# Editing a helical minibinder against a corrinoid adenosyltransferase

The target was a corrinoid adenosyltransferase from Candidatus Shapirobacteria, possibly a single domain of it: MITTKTGDNGWTGYGGKKVRKDNPIIEAIGILDELQAVLSIINYQLRITNFRKIIVDIQKIMSGKKTEVNLDVEIKRLEEKVKPVNKFIIFSNKKAIYLNWARTVTRRAERRAMALKDKKALEYLNRLSKFIYLKARETEEK

The starting design was an 82-residue minibinder: QSLLDVVVDVVMALIYAAQKIQNYIAENPKKLSPAIRAALEKIVASLQSLIRQLLPLFRALAAAADDDDDDDDDDDRRRRRQ

Co-folded model of the target and the binder:
Amino acid sequence: MITTKTGDNGWTGYGGKKVRKDNPIIEAIGILDELQAVLSIINYQLRITNFRKIIVDIQKIMSGKKTEVNLDVEIKRLEEKVKPVNKFIIFSNKKAIYLNWARTVTRRAERRAMALKDKKALEYLNRLSKFIYLKARETEEK
Amino acid sequence: QSLLDVVVDVVMALIYAAQKIQNYIAENPKKLSPAIRAALEKIVASLQSLIRQLLPLFRALAAAADDDDDDDDDDDRRRRRQ
Repeated sequence: MITTKTGDNGWTGYGGKKVRKDNPIIEAIGILDELQAVLSIINYQLRITNFRKIIVDIQKIMSGKKTEVNLDVEIKRLEEKVKPVNKFIIFSNKKAIYLNWARTVTRRAERRAMALKDKKALEYLNRLSKFIYLKARETEEK
Repeated sequence: QSLLDVVVDVVMALIYAAQKIQNYIAENPKKLSPAIRAALEKIVASLQSLIRQLLPLFRALAAAADDDDDDDDDDDRRRRRQ
């Protein structure tokens, strides 16, 4: 006798197969999970201030919980060091390249996270991509 | 060197390689034949695919390392120090 078991996250198949669907919420959670892994790898290697707390905040967004890190404070501090530019930046410094990779994943996550209908999460992701960009610029410019 | 360290090193090397190729393409638009440009773009796509395959392995290894860091079985030694 085979008992059908419902998955913990409302799994959509029989037999326990995980099937990626067109469901935008599942796609949003998936890209946020990828972002979490990307930030974790970068922080493992580079040990960037606040990244561990930011990784926890991504987990909170995935659960519909309130974030903790005030990215506006961090952005303001960086804007005092990094001047605006009107041109496309090609990053060549190794650390800046890794940070720009995280930025591209964050921007993808922001676009997909619209499906969560959580304005605070979208604002957080938008600020996070700016924070990471400024860290990459600071690193590239020394 | 742990397996986690190896996986992290590999992922970071793959990202760096992919970005260096993309930078070369962007900086040299007139120096590349269409065939060479297409070959370089396929290499970048392959590197990105490998990175995505390694992310679940990284997460599994990182989760195992966090569990090991939570606790030593040192309760008797702690009582002696207190």

The site was mostly helical. On the target, one stretch ran from Asp33 to Gln45 and another from Lys94 to Thr104, beside a loop bearing Ile90 and Phe91. The binder's first helix lay against target Ile41, Tyr44, Tyr98 and Trp101 and reached the loop, while its second covered the area around target Ala37.

All structures and binding effects here were computed rather than measured. Each trial was compared with the parent sequence, meaning the best design up to that point.

## Trial 1: Leu4 to Met, Phe58 to Leu

Leu4 to Met with Phe58 to Leu sent predicted binding sharply downward. Leu4 had rested on target Tyr44, and Phe58 on target Ser40 and Ile41. The variant could not be placed reliably, so its contacts were unknown. Leucine may have covered that patch less well than a broad ring, though either edit could have been responsible.

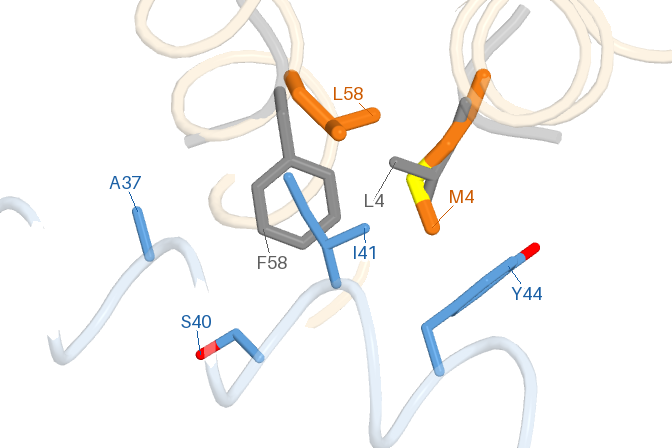
Phe58 to Leu and Leu4 to Met, laid onto the earlier design's pose, with old side chains gray, new ones orange and target Ala37, Ser40, Ile41 and Tyr44 blue. Only one of the repeated predictions is pictured each time, with dashes for its possible hydrogen bonds; the description keeps to bonds found in a majority of the models.

## Trial 2: Met12 to Ser, Gln19 to Met

For Met12 to Ser with Gln19 to Met, the computed call was worse. Met12 had nestled among target Ile41, Ile42, Gln45 and Tyr98. Serine hydrogen-bonded to Gln45 and Tyr98 but lost the isoleucines, and the binder shifted. Position 19 still touched target Ile97. The new polar bonds probably could not repay the lost hydrophobic burial.

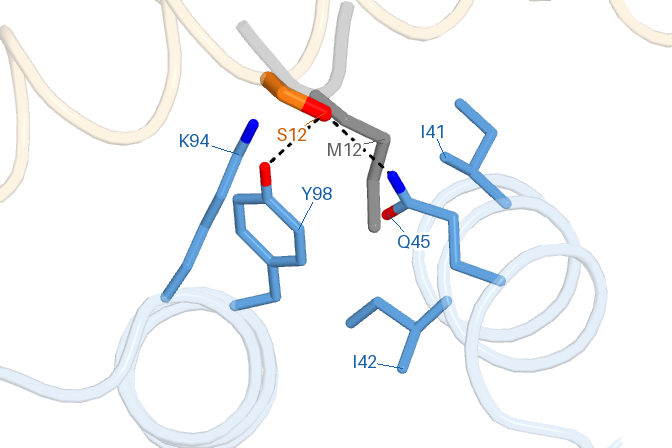
Met12 to Ser, with target Ile41, Ile42, Gln45, Lys94 and Tyr98.

## Trial 3: Leu4 to Tyr, Arg52 to Tyr

With Leu4 to Tyr and Arg52 to Tyr in place, the binder was predicted to underperform the parent sequence. Tyr4 kept the contact with target Tyr44. Arg52 had sat near the like charge of target Arg108, whereas Tyr52 hydrogen-bonded to it and leaned on target Glu34. These contacts looked favorable and did not explain the loss.

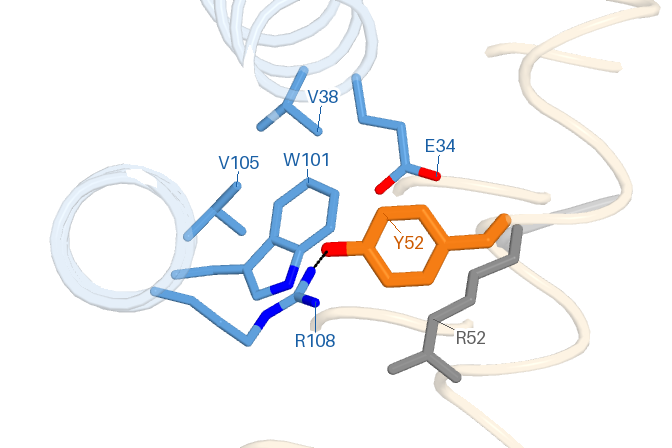
Arg52 to Tyr, with target Glu34, Val38, Trp101, Val105 and Arg108.

## Trial 4: Met12 to Trp, Ile15 to Ser

Met12 to Trp and Ile15 to Ser greatly weakened the modeled association, leaving no dependable binding geometry. Tryptophan may have been too bulky for the recess Met12 had filled, while serine put a hydroxyl where Ile15 had met the rings of target Tyr98 and Trp101.

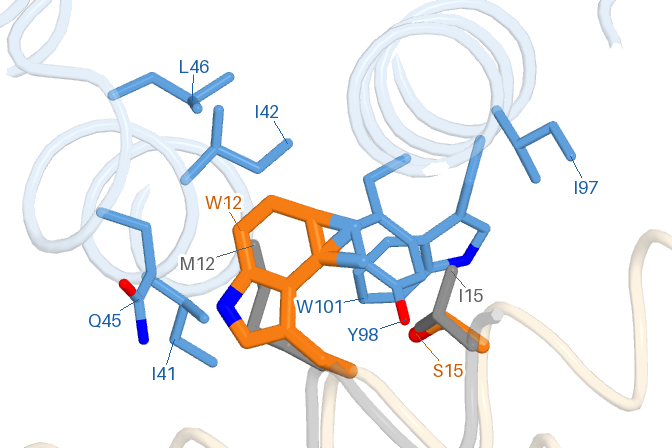
Met12 to Trp and Ile15 to Ser, with target Ile41, Ile42, Gln45, Leu46, Ile97, Tyr98 and Trp101.

## Trial 5: Val8 to Glu, Phe58 to Met

After Val8 to Glu and Phe58 to Met, the binder was expected to hold on more loosely than the parent sequence. Its position on the target was uncertain. Val8 had lain against target Tyr44 and Gln45, where burying a charge would probably be costly, and the ring over target Ser40 and Ile41 was again missing.

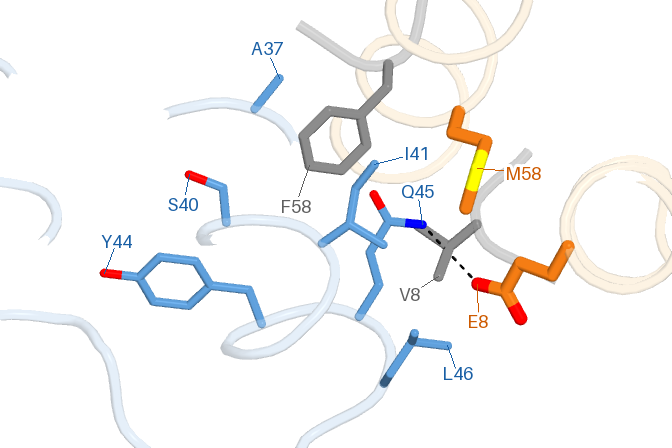
Phe58 to Met and Val8 to Glu, with target Ala37, Ser40, Ile41, Tyr44, Gln45 and Leu46.

## Trial 6: Gln19 to Met, Arg59 to Gln

When Gln19 to Met and Arg59 to Gln were modeled, the complex was stabilized. Met19 kept target Ile97 and also reached target Trp101, a good partner for a flexible, nonpolar chain. Gln59 replaced the salt bridge to target Asp33 with a hydrogen bond and stayed against target Ala37.

Neither edit could be credited alone, but the return of Met19 suggested that Ser12 had been the liability in trial 2. This variant became the parent sequence.

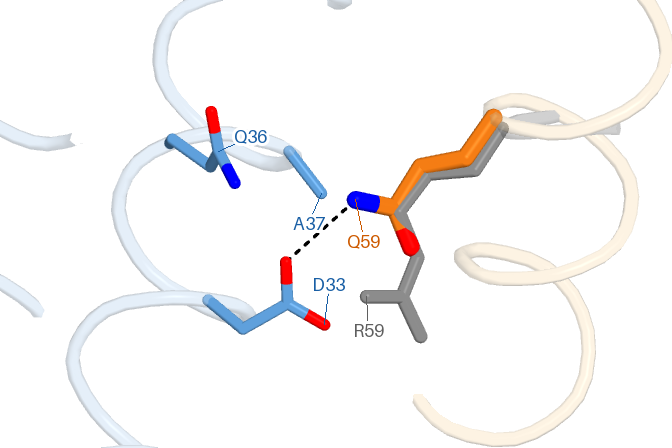
Arg59 to Gln, with target Asp33, Gln36 and Ala37.

## Trial 7: Leu55 to Phe, Arg81 to Tyr

Leu55 to Phe with Arg81 to Tyr moved predicted binding downward. Leu55 had touched target Ala37, and the ring spread further, to target Glu34, Val38 and Ile41. However, binder Gln59 lost its contact with Ala37, so the added bulk may have displaced a neighbor. Position 81 had no lasting target contact in either form.

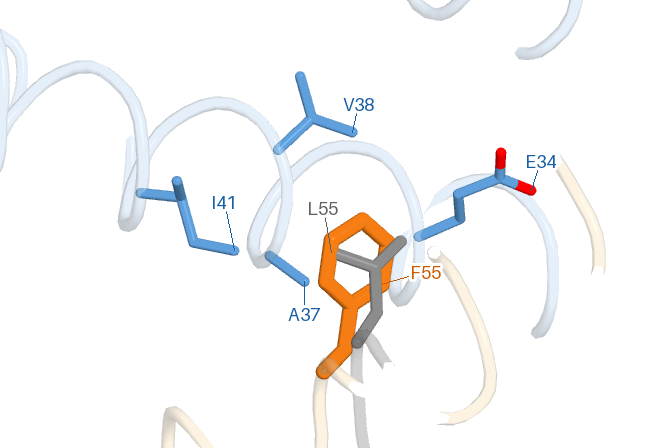
Leu55 to Phe, with target Glu34, Ala37, Val38 and Ile41.

## Trial 8: Arg52 to His, Phe58 to Leu

Arg52 to His with Phe58 to Leu was predicted to be far worse, and no trustworthy complex emerged. In the current parent sequence, Arg52 formed a salt bridge with target Glu34, despite nearby target Arg108. Shorter, mostly neutral histidine was unlikely to preserve it, and Leu58 again removed the ring from target Ser40 and Ile41.

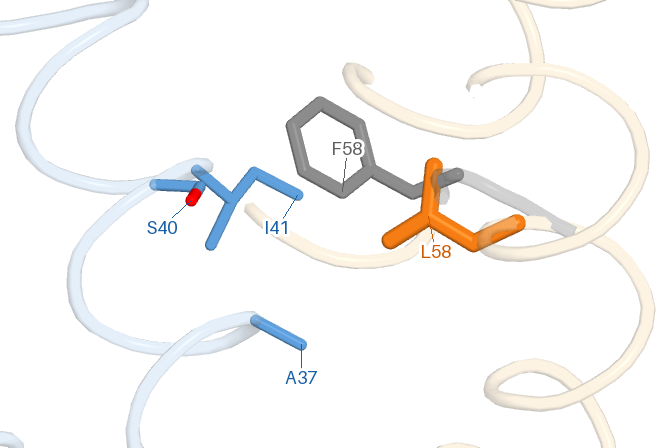
Phe58 to Leu, laid onto the earlier design's pose, with target Ala37, Ser40 and Ile41.

## Trial 9: Ile15 to Leu, Tyr16 to Phe

Carrying Ile15 to Leu and Tyr16 to Phe, the modeled binder fell far short of the parent sequence. Both positions kept their target partners: Tyr98 and Trp101 for 15, and Lys94, Ile97 and Tyr98 for 16. The losses lay nearby. Binder Met12 lost target Gln45 and its backbone hydrogen bond to target Tyr98, and binder Met19 lost target Trp101. Even these conservative edits may have changed how the helix sat.

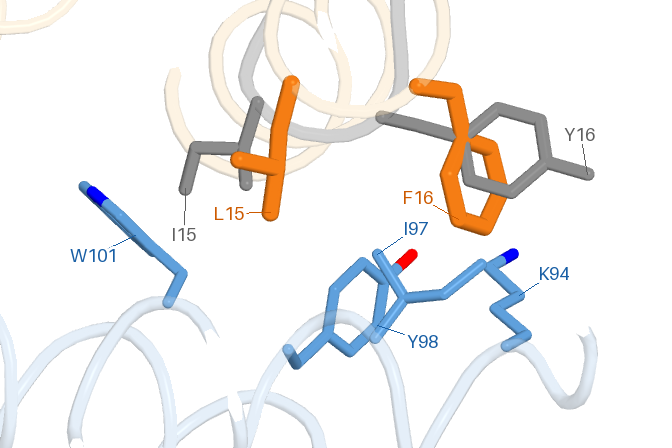
Tyr16 to Phe and Ile15 to Leu, with target Lys94, Ile97, Tyr98 and Trp101.

## Trial 10: Ile15 to Tyr, Arg52 to Val

Relative to the parent sequence, Ile15 to Tyr and Arg52 to Val weakened the predicted association. Tyr15 still met target Tyr98 and Trp101, but binder Met19 again lost Trp101, perhaps through crowding. Val52 gave up the salt bridge to target Glu34 and made no persistent contact in its place.

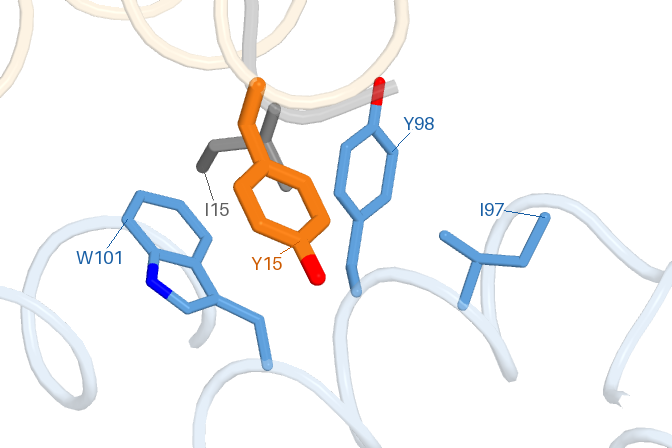
Ile15 to Tyr, with target Ile97, Tyr98 and Trp101.

## Trial 11: Met12 to Gln, Arg52 to Tyr

After Met12 to Gln and Arg52 to Tyr, the computed hold on the target was much looser, with no well-defined placement. Glutamine is about as long as methionine, but its amide probably suited the largely hydrophobic recess by target Tyr98 poorly. Tyr52 also removed the charge that had paired with target Glu34.

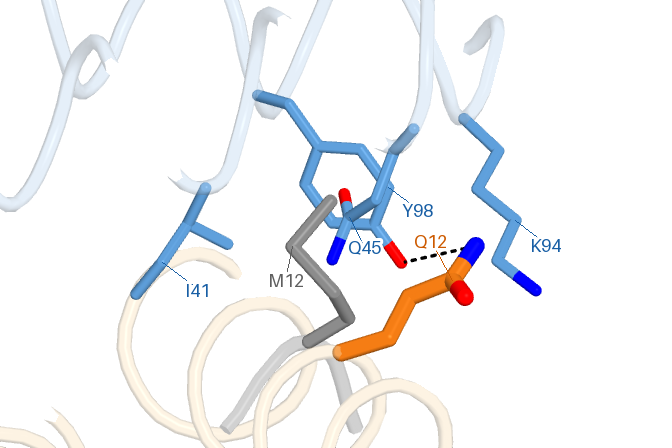
Met12 to Gln, with target Ile41, Gln45, Lys94 and Tyr98.

## Trial 12: Val8 to Phe, Tyr16 to Thr

Modeling Val8 to Phe with Tyr16 to Thr strongly destabilized the complex, and the new contacts could not be determined. Val8 had fitted against target Ile41 and Tyr44, where a ring may have lacked room. Threonine was probably too short to span target Lys94, Ile97 and Tyr98 as Tyr16 had.

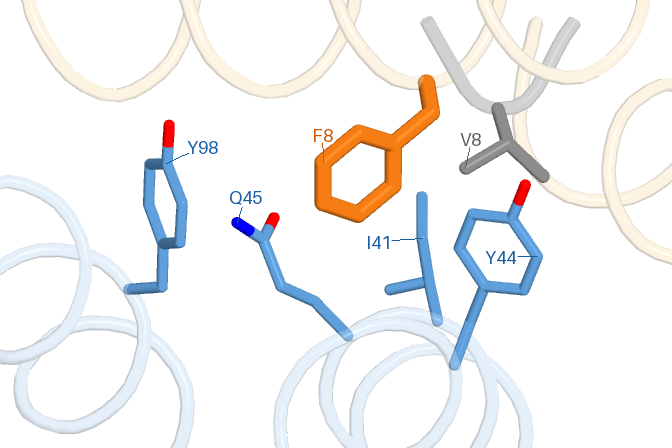
Val8 to Phe, with target Ile41, Tyr44, Gln45 and Tyr98.

## Trial 13: Asp5 to Glu, Phe58 to Asp

Asp5 to Glu with Phe58 to Asp drove predicted binding steeply downward and left the binder's location unresolved. Lengthening Asp5 may have upset its hydrogen bond to target Tyr44. The more drastic edit replaced the ring over target Ser40 and Ile41 with a small charged group, which would be costly to strip of water.

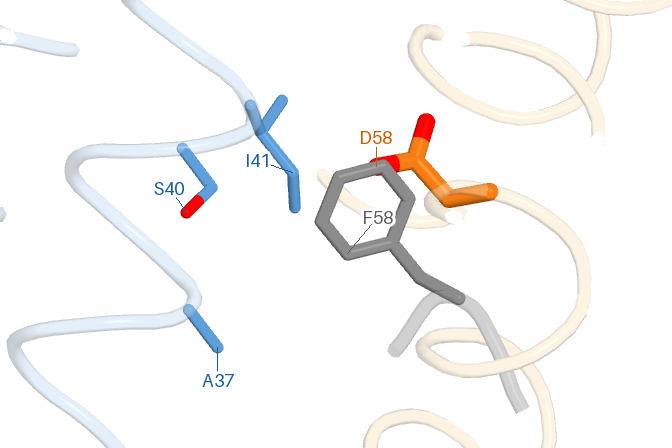
Phe58 to Asp, with target Ala37, Ser40 and Ile41.

## Trial 14: Met12 to Leu, Ala62 to Glu

For Met12 to Leu with Ala62 to Glu, the computed call was better. In the parent sequence, Met12 had touched target Gln45 and Tyr98. Leucine kept both and regained target Ile41 and Ile42, suggesting that a branched, medium-sized hydrophobe fitted the recess well. Position 62 made no stable target contact before or after, though an indirect effect remained possible.

Elsewhere, binder Ala18 gained target Trp101 and binder Leu55 gained target Glu34, while binder Val8 and Tyr16 lost target Ile41 and Tyr98, respectively. Both edits were carried forward.

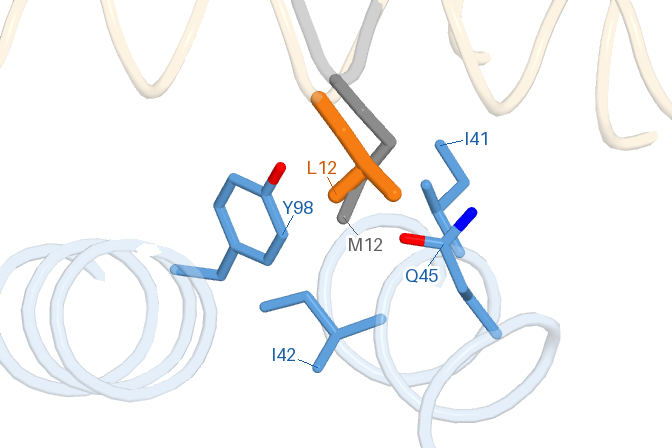
Met12 to Leu, with target Ile41, Ile42, Gln45 and Tyr98.

## Trial 15: Ile15 to Ala, Asp67 to Leu

With Ile15 to Ala and Asp67 to Leu in place, the binder was predicted to outbind the parent sequence. Alanine kept target Trp101 and gave up target Tyr98, which binder Tyr16 regained. Binder Val11 picked up Trp101 as binder Ala18 and Gln48 left it, and binder Leu55 lost target Val38.

A small, nonpolar, helix-favoring residue may have let its neighbors settle against the target's rings. Position 67 had no consistent target contact, but its share of the gain was not isolated. Both edits joined the parent sequence.

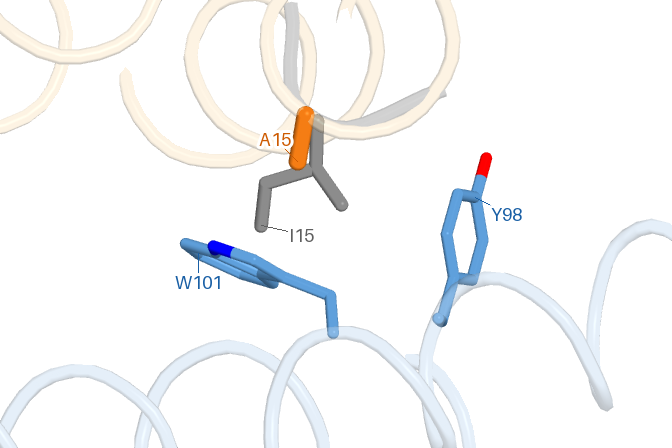
Ile15 to Ala, with target Tyr98 and Trp101.

## Trial 16: Glu27 to Asp, Leu55 to Trp

Glu27 to Asp and Leu55 to Trp severely weakened the modeled association. The shorter Asp27 only grazed target Ile90, on which Glu27 had rested. Trp55 kept target Ala37 but traded Glu34 for Ile41. Binder Val11 lost target Trp101, binder Arg52 lost target Glu34, and binder Asn23 lost its hydrogen bond to the backbone of target Phe91. As in trial 7, a ring at 55 may have pushed other contacts apart.

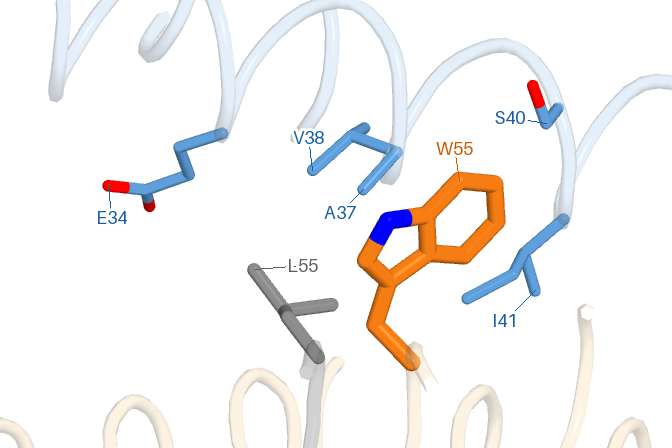
Leu55 to Trp, with target Glu34, Ala37, Val38, Ser40 and Ile41.

## What the predictions favor at this site

The best design came from trial 15: QSLLDVVVDVVLALAYAAMKIQNYIAENPKKLSPAIRAALEKIVASLQSLIRQLLPLFQALEAAADLDDDDDDDDDRRRRRQ

It carried Leu12, Ala15, Met19, Gln59, Glu62 and Leu67. Its interface was modeled with confidence, and it was predicted to bind far better than the starting design.

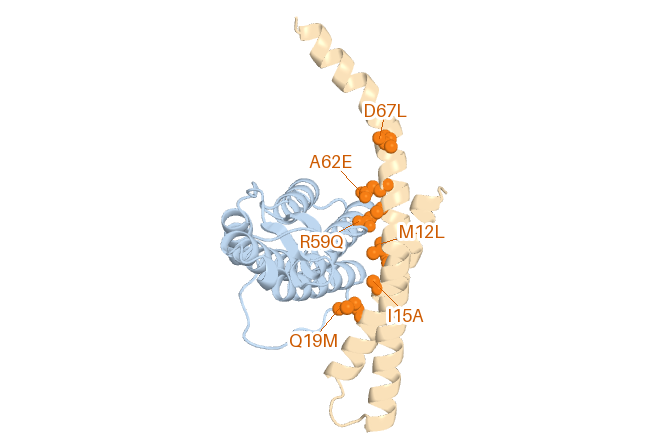
The whole final complex, with the target pale blue, the binder pale orange and side chains that differ from the start as orange spheres.

Because edits came in pairs, preferences at single positions remained inferences. On the binder's first helix, the predictions favored a fitted hydrophobic face: valines at 8 and 11 by target Tyr44 and Ile41, leucine at 12 between target Ile41 and Tyr98, and alanine at 15 against target Trp101. Tyr16 and Met19 extended that face over target Ile97. At the ends, Leu4 and Asp5 held target Tyr44, while Asn23 and Glu27 met the target's loop.

On the second helix, they favored Ile51 against target Trp101, arginine at 52 by target Glu34, leucine at 55 over target Ala37, and phenylalanine at 58 across target Ser40 and Ile41. Neutral glutamine at 59 sufficed for target Asp33.

The predictions disfavored variants with polar or oversized residues at 8 and 12, serine, leucine or tyrosine at 15, rings at 55, or any tested replacement of Tyr16, Arg52 or Phe58. Overall, they favored side chains that fitted their own space and left neighboring contacts room to form.